Scientist: The target is a VOC domain-containing protein.

Target sequence: MTKPSFSHLLQIFPCPDLHVTADFYRKIGFQAIPYLQSTEPHICLYRDNIELVLTQSVLERFFPNRLQYGYGYDAYFITEKQAAMQQELVDAGITIVRPLMTTDYGNKEFVFEDIDGRWIAVGNKLS

Starting minibinder: GLRVYLDKKGRIFVYLYKRERDRRGREVDVEDSLGNAPASEALSPDFLKSALEKAEELVKEGFDPEEAKRNLREKIEEELRKS

A model of the two together, with the target as the first chain:
């Protein structure tokens, strides 16, 4: 009867050190649930409707999209409260690499950098 | 409860965990950070004080500072012995 559908996407973030990255995301309100005894050790992170999975990289350095490919964010978090969210991250000591602005295609967004160098956009893709 | 990890670079990470139910009703451990330090500093008075202050904020009732300090020392020492 009901057509099958996707319901949710999560991001998988390879990390040089799971605990360092998990602690970063705790500062911005994520809860962490470790599965370190799995054959593929990982830590699940949750905040609001966002789920991230941190995996242990075999590499000692992580190269985010902008550095590996010369362009791009590593994720885009959706919110209608961009200004308040930016302030929350600033209060937590997070680096805002692009302050809140309206893009030429109408998105109101800002970009922060995580501990591994990822650029994460936060905004509303409606327009 | 307390959980302590020693990473490959010799840092001790300390967490308080609580068993909660996830969105699917499964029991999972949710960890909150109590801090981290190099192994050489993980038993220092300053680090222990900082970790205990964070633990007290998270454990509103029934927090016993001296028992928590003893338990924390023991967990850190145990983890260091595994290296």
């Amino acid at each position: 009867m009901t057509k099958p559908s996707f319901s949710h996407l999560l991001q998988i973030f390879p990390c040089p050190d799971l605990h360092v990255t998990a602690d970063f995301y705790r500062k911005i309100g994520f809860q962490a649930i470790p599965y370190l005894q799995s054959t593929e050790p990982h830590i699940c992170l949750y905040r609001d409707n966002i789920e991230l999975v941190l995996t242990q990289s075999v590499l000692e350095r992580f190269f985010p999209n902008r550095l590996q490919y010369g362009y791009g964010y590593d994720a885009y978090f959706i919110t209608e409260k961009q200004a308040a969210m930016q302030q929350e991250l600033v209060d937590a000591g997070i680096t805002i690499v692009r302050p809140l602005m309206t893009t030429d295609y109408g998105n109101k967004e800002f970009v922060f950098e995580d501990i591994d160098g990822r650029w994460i956009a936060v905004g509303n893709k409606l327009s | 409860g307390l959980r302590v990890y020693l990473d490959k670079k010799g840092r001790i990470f300390v967490y308080l965990y609580k068993r909660e139910r996830d969105r699917r009703g499964r029991e999972v451990d949710v960890e909150d950070s109590l801090g981290n330090a190099p192994a050489s500093e993980a038993l220092s008075p300053d680090f222990l004080k900082s970790a205990l202050e964070k633990a007290e904020e998270l454990v509103k009732e029934g927090f016993d500072p001296e028992e928590a300090k003893r338990n924390l020392r023991e967990k850190i020492e145990e983890e260091l012995r595994k290296s």

All structures and binding effects discussed here are predicted by computer rather than measured.

What does the binder swap D7->R, in strand 1, do?

Colleague: It ranks below the starting design. Binder D7 sits near the like-charged target D17, so a positive arginine looks attractive. But the variant cannot be placed reliably, leaving no evidence of a salt bridge.

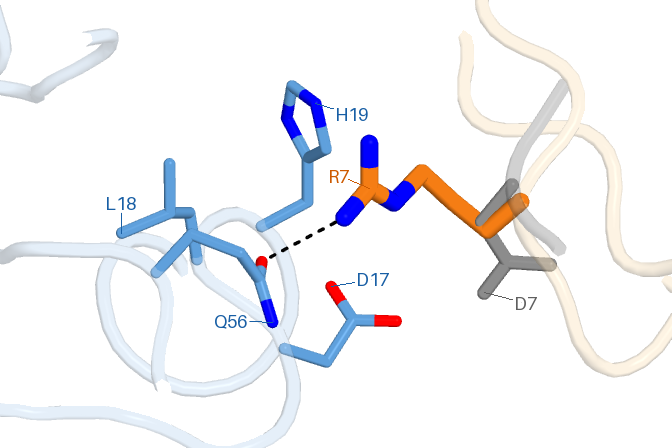
Binder D7->R near target D17, H19 and Q56, with the old side chain gray, the new one orange and target residues blue. Each close-up shows one of several predicted models, with close polar atoms joined by dashes; the discussion ignores those that don't recur across predictions.

Scientist: What about F13->Y, in strand 2?

Colleague: Predicted binding is reduced. Binder F13 rests against target H19, V20 and D23. The added hydroxyl may be hard to accommodate there, though the new pose is uncertain.

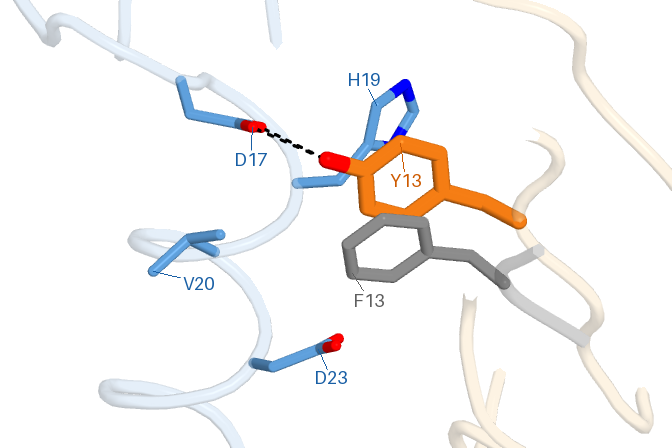
Binder F13->Y beside target H19, V20 and D23.

Scientist: And removing a hydroxyl in strand 1, with Y5->F?

Colleague: That underperforms in silico. Binder Y5 lies against target H19 and L36. Phenylalanine keeps the ring, so the hydroxyl seems useful, but there is no dependable pose to show why.

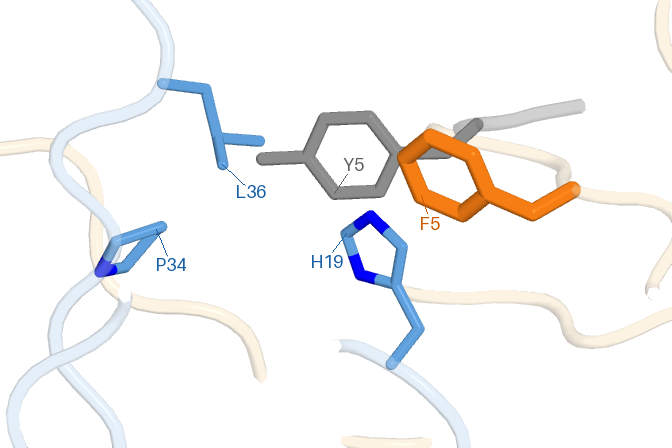
Binder Y5->F with target H19, P34 and L36.

Scientist: How does the loop swap R23->K fare?

Colleague: It ranks about level, so R23 stays. That arginine hydrogen-bonds to the backbone of target D48. Lysine could donate a similar bond, but its placement is unresolved.

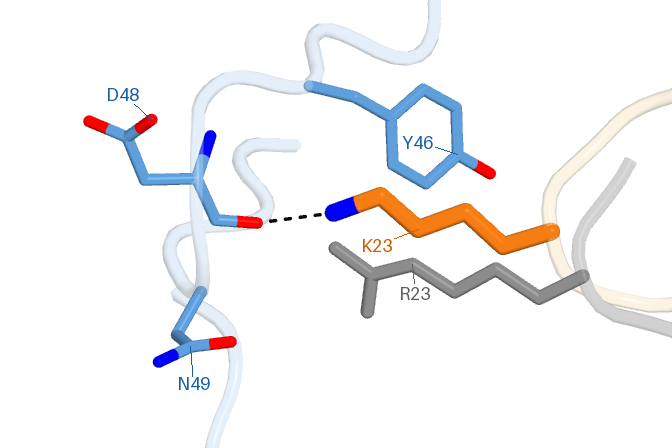
Binder R23->K near target Y46, D48 and N49.

Scientist: Back in strand 2, what about F13->Q?

Colleague: Predicted affinity falls. A flexible, polar side chain probably covers target H19 and V20 less well than the ring does, although its contacts cannot be established.

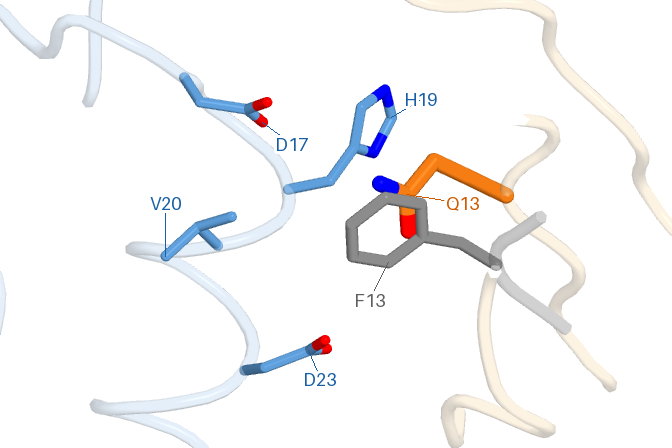
Binder F13->Q among target H19, V20 and D23.

Scientist: What happens with D7->S?

Colleague: Predicted binding is essentially unchanged. Serine removes the negative charge beside target D17 but only grazes that residue. Relieving the repulsion alone appears insufficient.

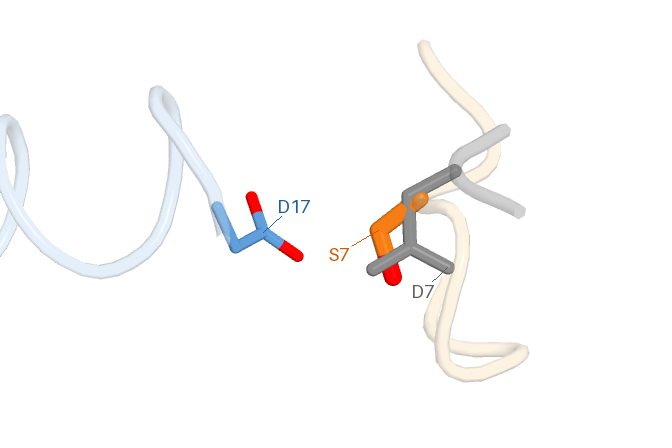
Binder D7->S beside target D17.

Scientist: And Y15->F, in strand 2?

Colleague: It scores below the starting design. Binder Y15 leans on target D23 and R26 and hydrogen-bonds to that aspartate. Phenylalanine lacks the hydroxyl for this bond, a plausible cause, though the variant's pose is unreliable.

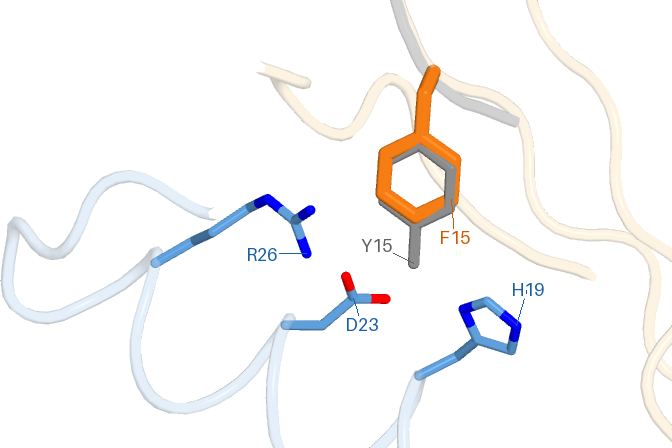
Binder Y15->F, laid onto the earlier design's pose, with target H19, D23 and R26.

Scientist: What does D7->N do?

Colleague: Predicted affinity rises sharply, and this variant becomes the running best. Asparagine is about the size of aspartate, but its neutral amide can donate a hydrogen bond, and it forms one with target D17. A likely repulsion becomes an attraction with no extra bulk.

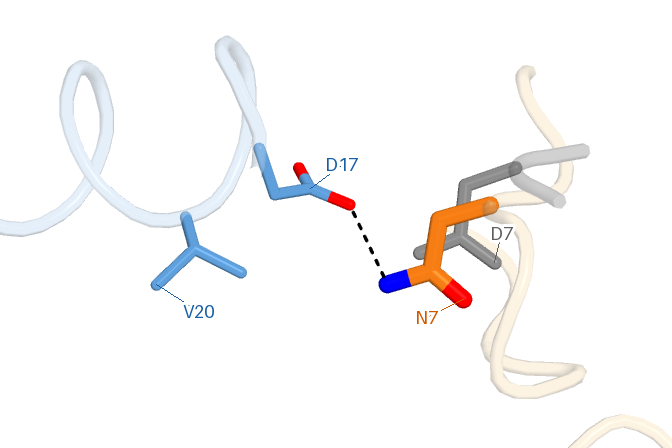
Binder D7->N with target D17 and V20.

Scientist: On that background, how about R24->Y in the loop?

Colleague: It outperforms the running best in silico and is carried forward with N7. Binder R24 has no consistent partner, whereas tyrosine lies against target E51 and hydrogen-bonds to it. Neighbouring binder R23 also settles against target Y46, with the bond to the target D48 backbone seen at the start. Together they may anchor the loop.

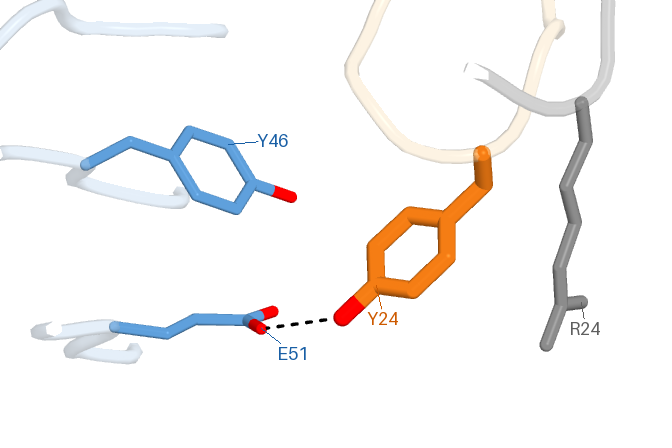
Binder R24->Y beside target Y46 and E51.

Scientist: And D29->N, in strand 3?

Colleague: It ranks lower. Both side chains merely brush target A32, I33 and P34, so the contacts don't explain the drop.

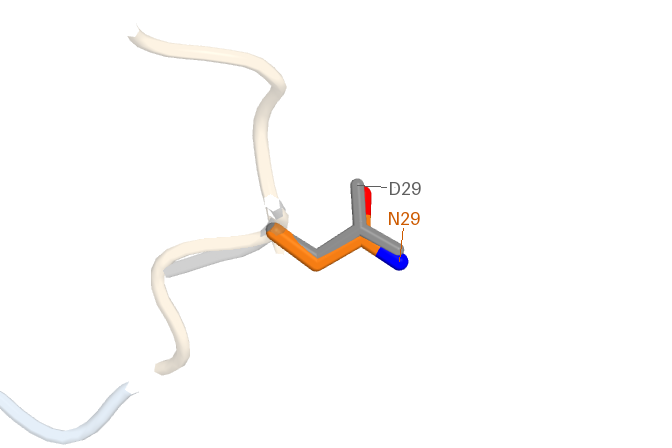
Binder D29->N, with no target residue close enough to draw.

Scientist: What about N7->Y?

Colleague: Predicted binding is greatly reduced. Tyrosine lies against target D17 and H19 and hydrogen-bonds to target Q56, while binder K8 gains a bond to the backbone of target P16. But asparagine's bond to target D17 is gone. The new contacts apparently cannot replace it, or the ring is too bulky.

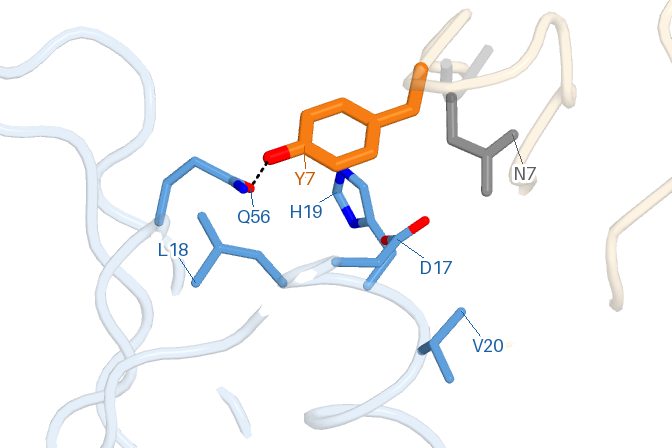
Binder N7->Y among target D17, H19 and Q56.

Scientist: How does E27->L, in strand 3, compare?

Colleague: It scores about the same and is not kept. Neither side chain steadily engages the target. A hydrogen bond appears between binder E20 and target Q31, without evident benefit.

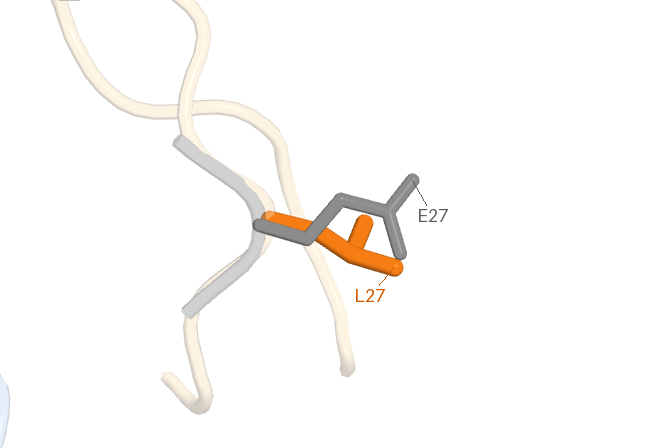
Binder E27->L, with no target residue within drawing range.

Scientist: And L6->Q, in strand 1?

Colleague: The ranking hardly moves, so L6 stays. Neighbours along a strand point in opposite directions, and although binder positions 5 and 7 meet the target, neither leucine nor glutamine here does so consistently.

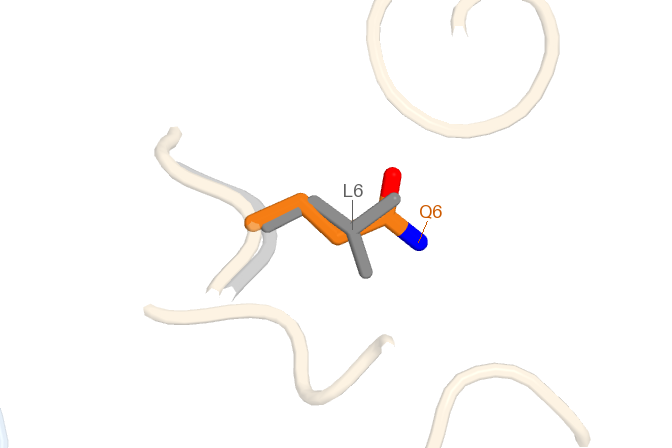
Binder L6->Q, with no target residue near enough to show.

Scientist: What about F63->Y, in a loop?

Colleague: Predicted affinity holds steady, and F63 remains. The ring makes no lasting target contact with or without the hydroxyl.

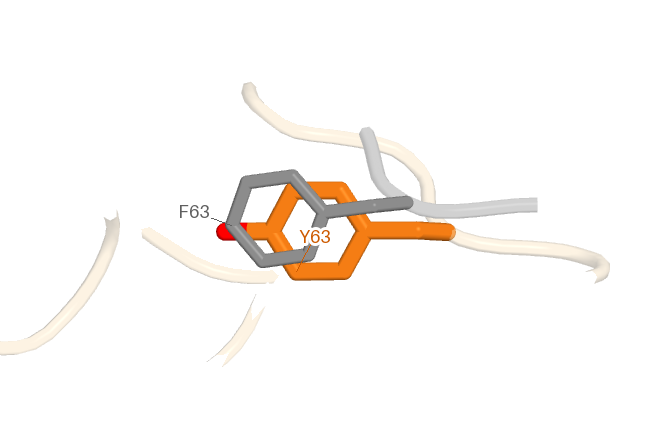
Binder F63->Y, with the target too distant to draw.

Scientist: What comes of D32->T, in strand 3?

Colleague: It roughly ties with the running best, which stands. Both residues only skim target R26, suggesting that the aspartate's charge contributes little.

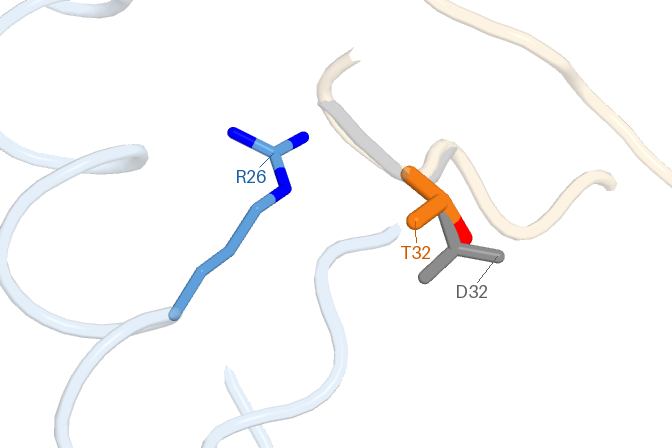
Binder D32->T near target R26.

Scientist: And next door, S33->W?

Colleague: That scores far below the running best. Serine lightly touches target D23 and R26, while tryptophan presses against the aspartate. Its large ring may crowd a charged patch that binder Y15 and E31 already use.

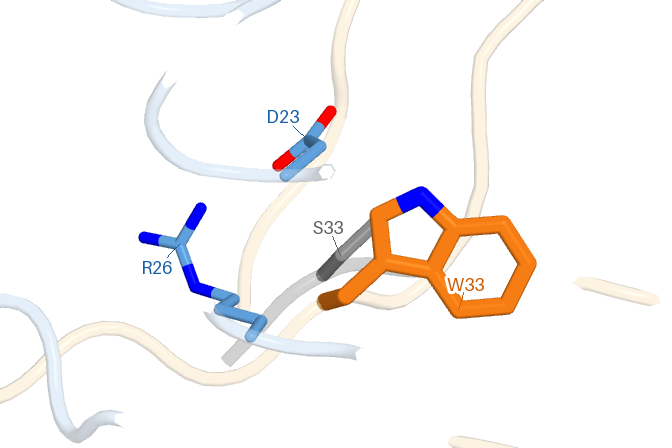
Binder S33->W beside target D23 and R26.

Scientist: How about N7->T?

Colleague: Predicted affinity falls. The hydrogen bond to target D17 disappears, leaving glancing contact with it and target H19. Threonine, like serine, probably holds its hydroxyl too close to the backbone to reach as asparagine's amide does.

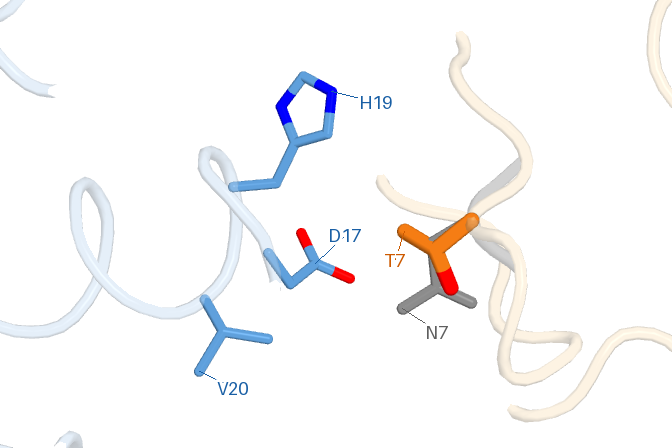
Binder N7->T with target D17, H19 and V20.

Scientist: What does E61->K, in helix 1, do?

Colleague: Predicted binding is improved, and K61 joins the running best. Neither residue has a steady target contact, so the interface doesn't explain it. A more positive binder might suit the site's acidic residues, but that is conjecture.

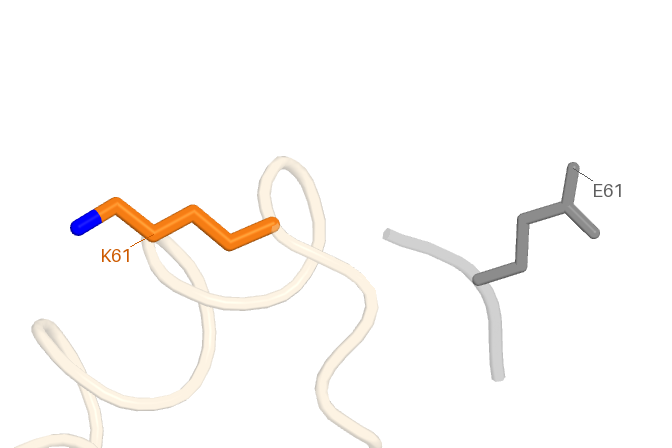
Binder E61->K, with the old binder laid onto the new pose and no target residue close enough to draw.

Scientist: And F13->N?

Colleague: It ranks far lower. Asparagine still touches target H19 but loses the ring's contact with target V20. Binder Y15 moves its hydrogen bond and packing from target D23 to H19, and binder E31 loses its salt bridge to target R26. The phenyl ring seems to organize its neighbours as well as cover the target.

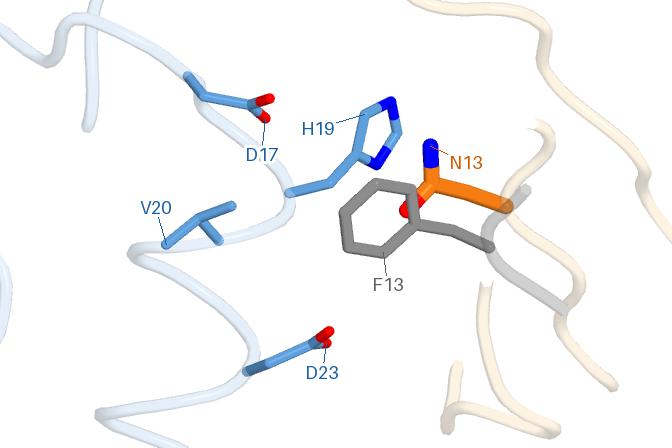
Binder F13->N among target H19, V20 and D23.

Scientist: Which design is best overall?

Colleague: The one carrying D7->N, R24->Y and E61->K. It ranks far above the start, with a confidently predicted interface.

Final sequence: GLRVYLNKKGRIFVYLYKRERDRYGREVDVEDSLGNAPASEALSPDFLKSALEKAEELVKKGFDPEEAKRNLREKIEEELRKS

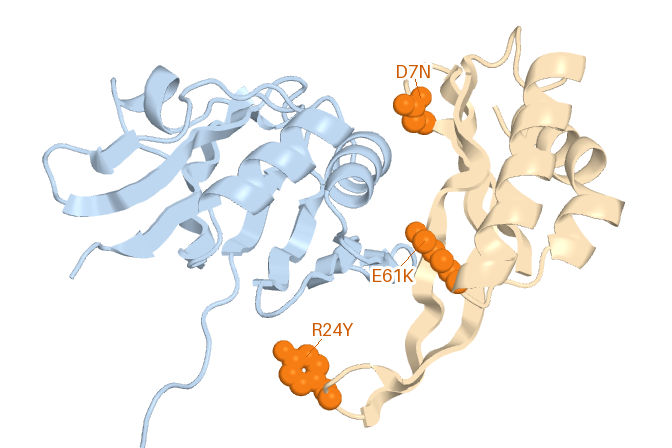
The whole final complex, target pale blue and binder pale orange, with side chains that differ from the start as orange spheres.

Scientist: So what does this target want from a binder?

Colleague: The predictions favor asparagine at binder position 7, a compact donor that reaches target D17. They also favor three aromatics: Y5 against target H19 and L36, F13 over target H19 and V20, and Y15 bonding to target D23. The hydroxyl is preferred at 5 and 15, but not at 13.

In the loop, they favor tyrosine at 24 for target E51, beside an arginine at 23 that meets target Y46 and D48, though lysine ranks similarly in the starting design. Lysine at 61 is preferred to glutamate for unclear reasons.

In strand 3, binder V28 and V30 supply nonpolar contact with target I33. Binder E31 pairs its backbone with target A32, rests on target P34, and holds target R26 through a salt bridge and a backbone hydrogen bond. No variant changes those three, so their importance rests on the modelled structure alone.

The predictions disfavor charged, bulky or short hydroxyl side chains at binder position 7, polar replacements at 13, asparagine at 29 and tryptophan at 33.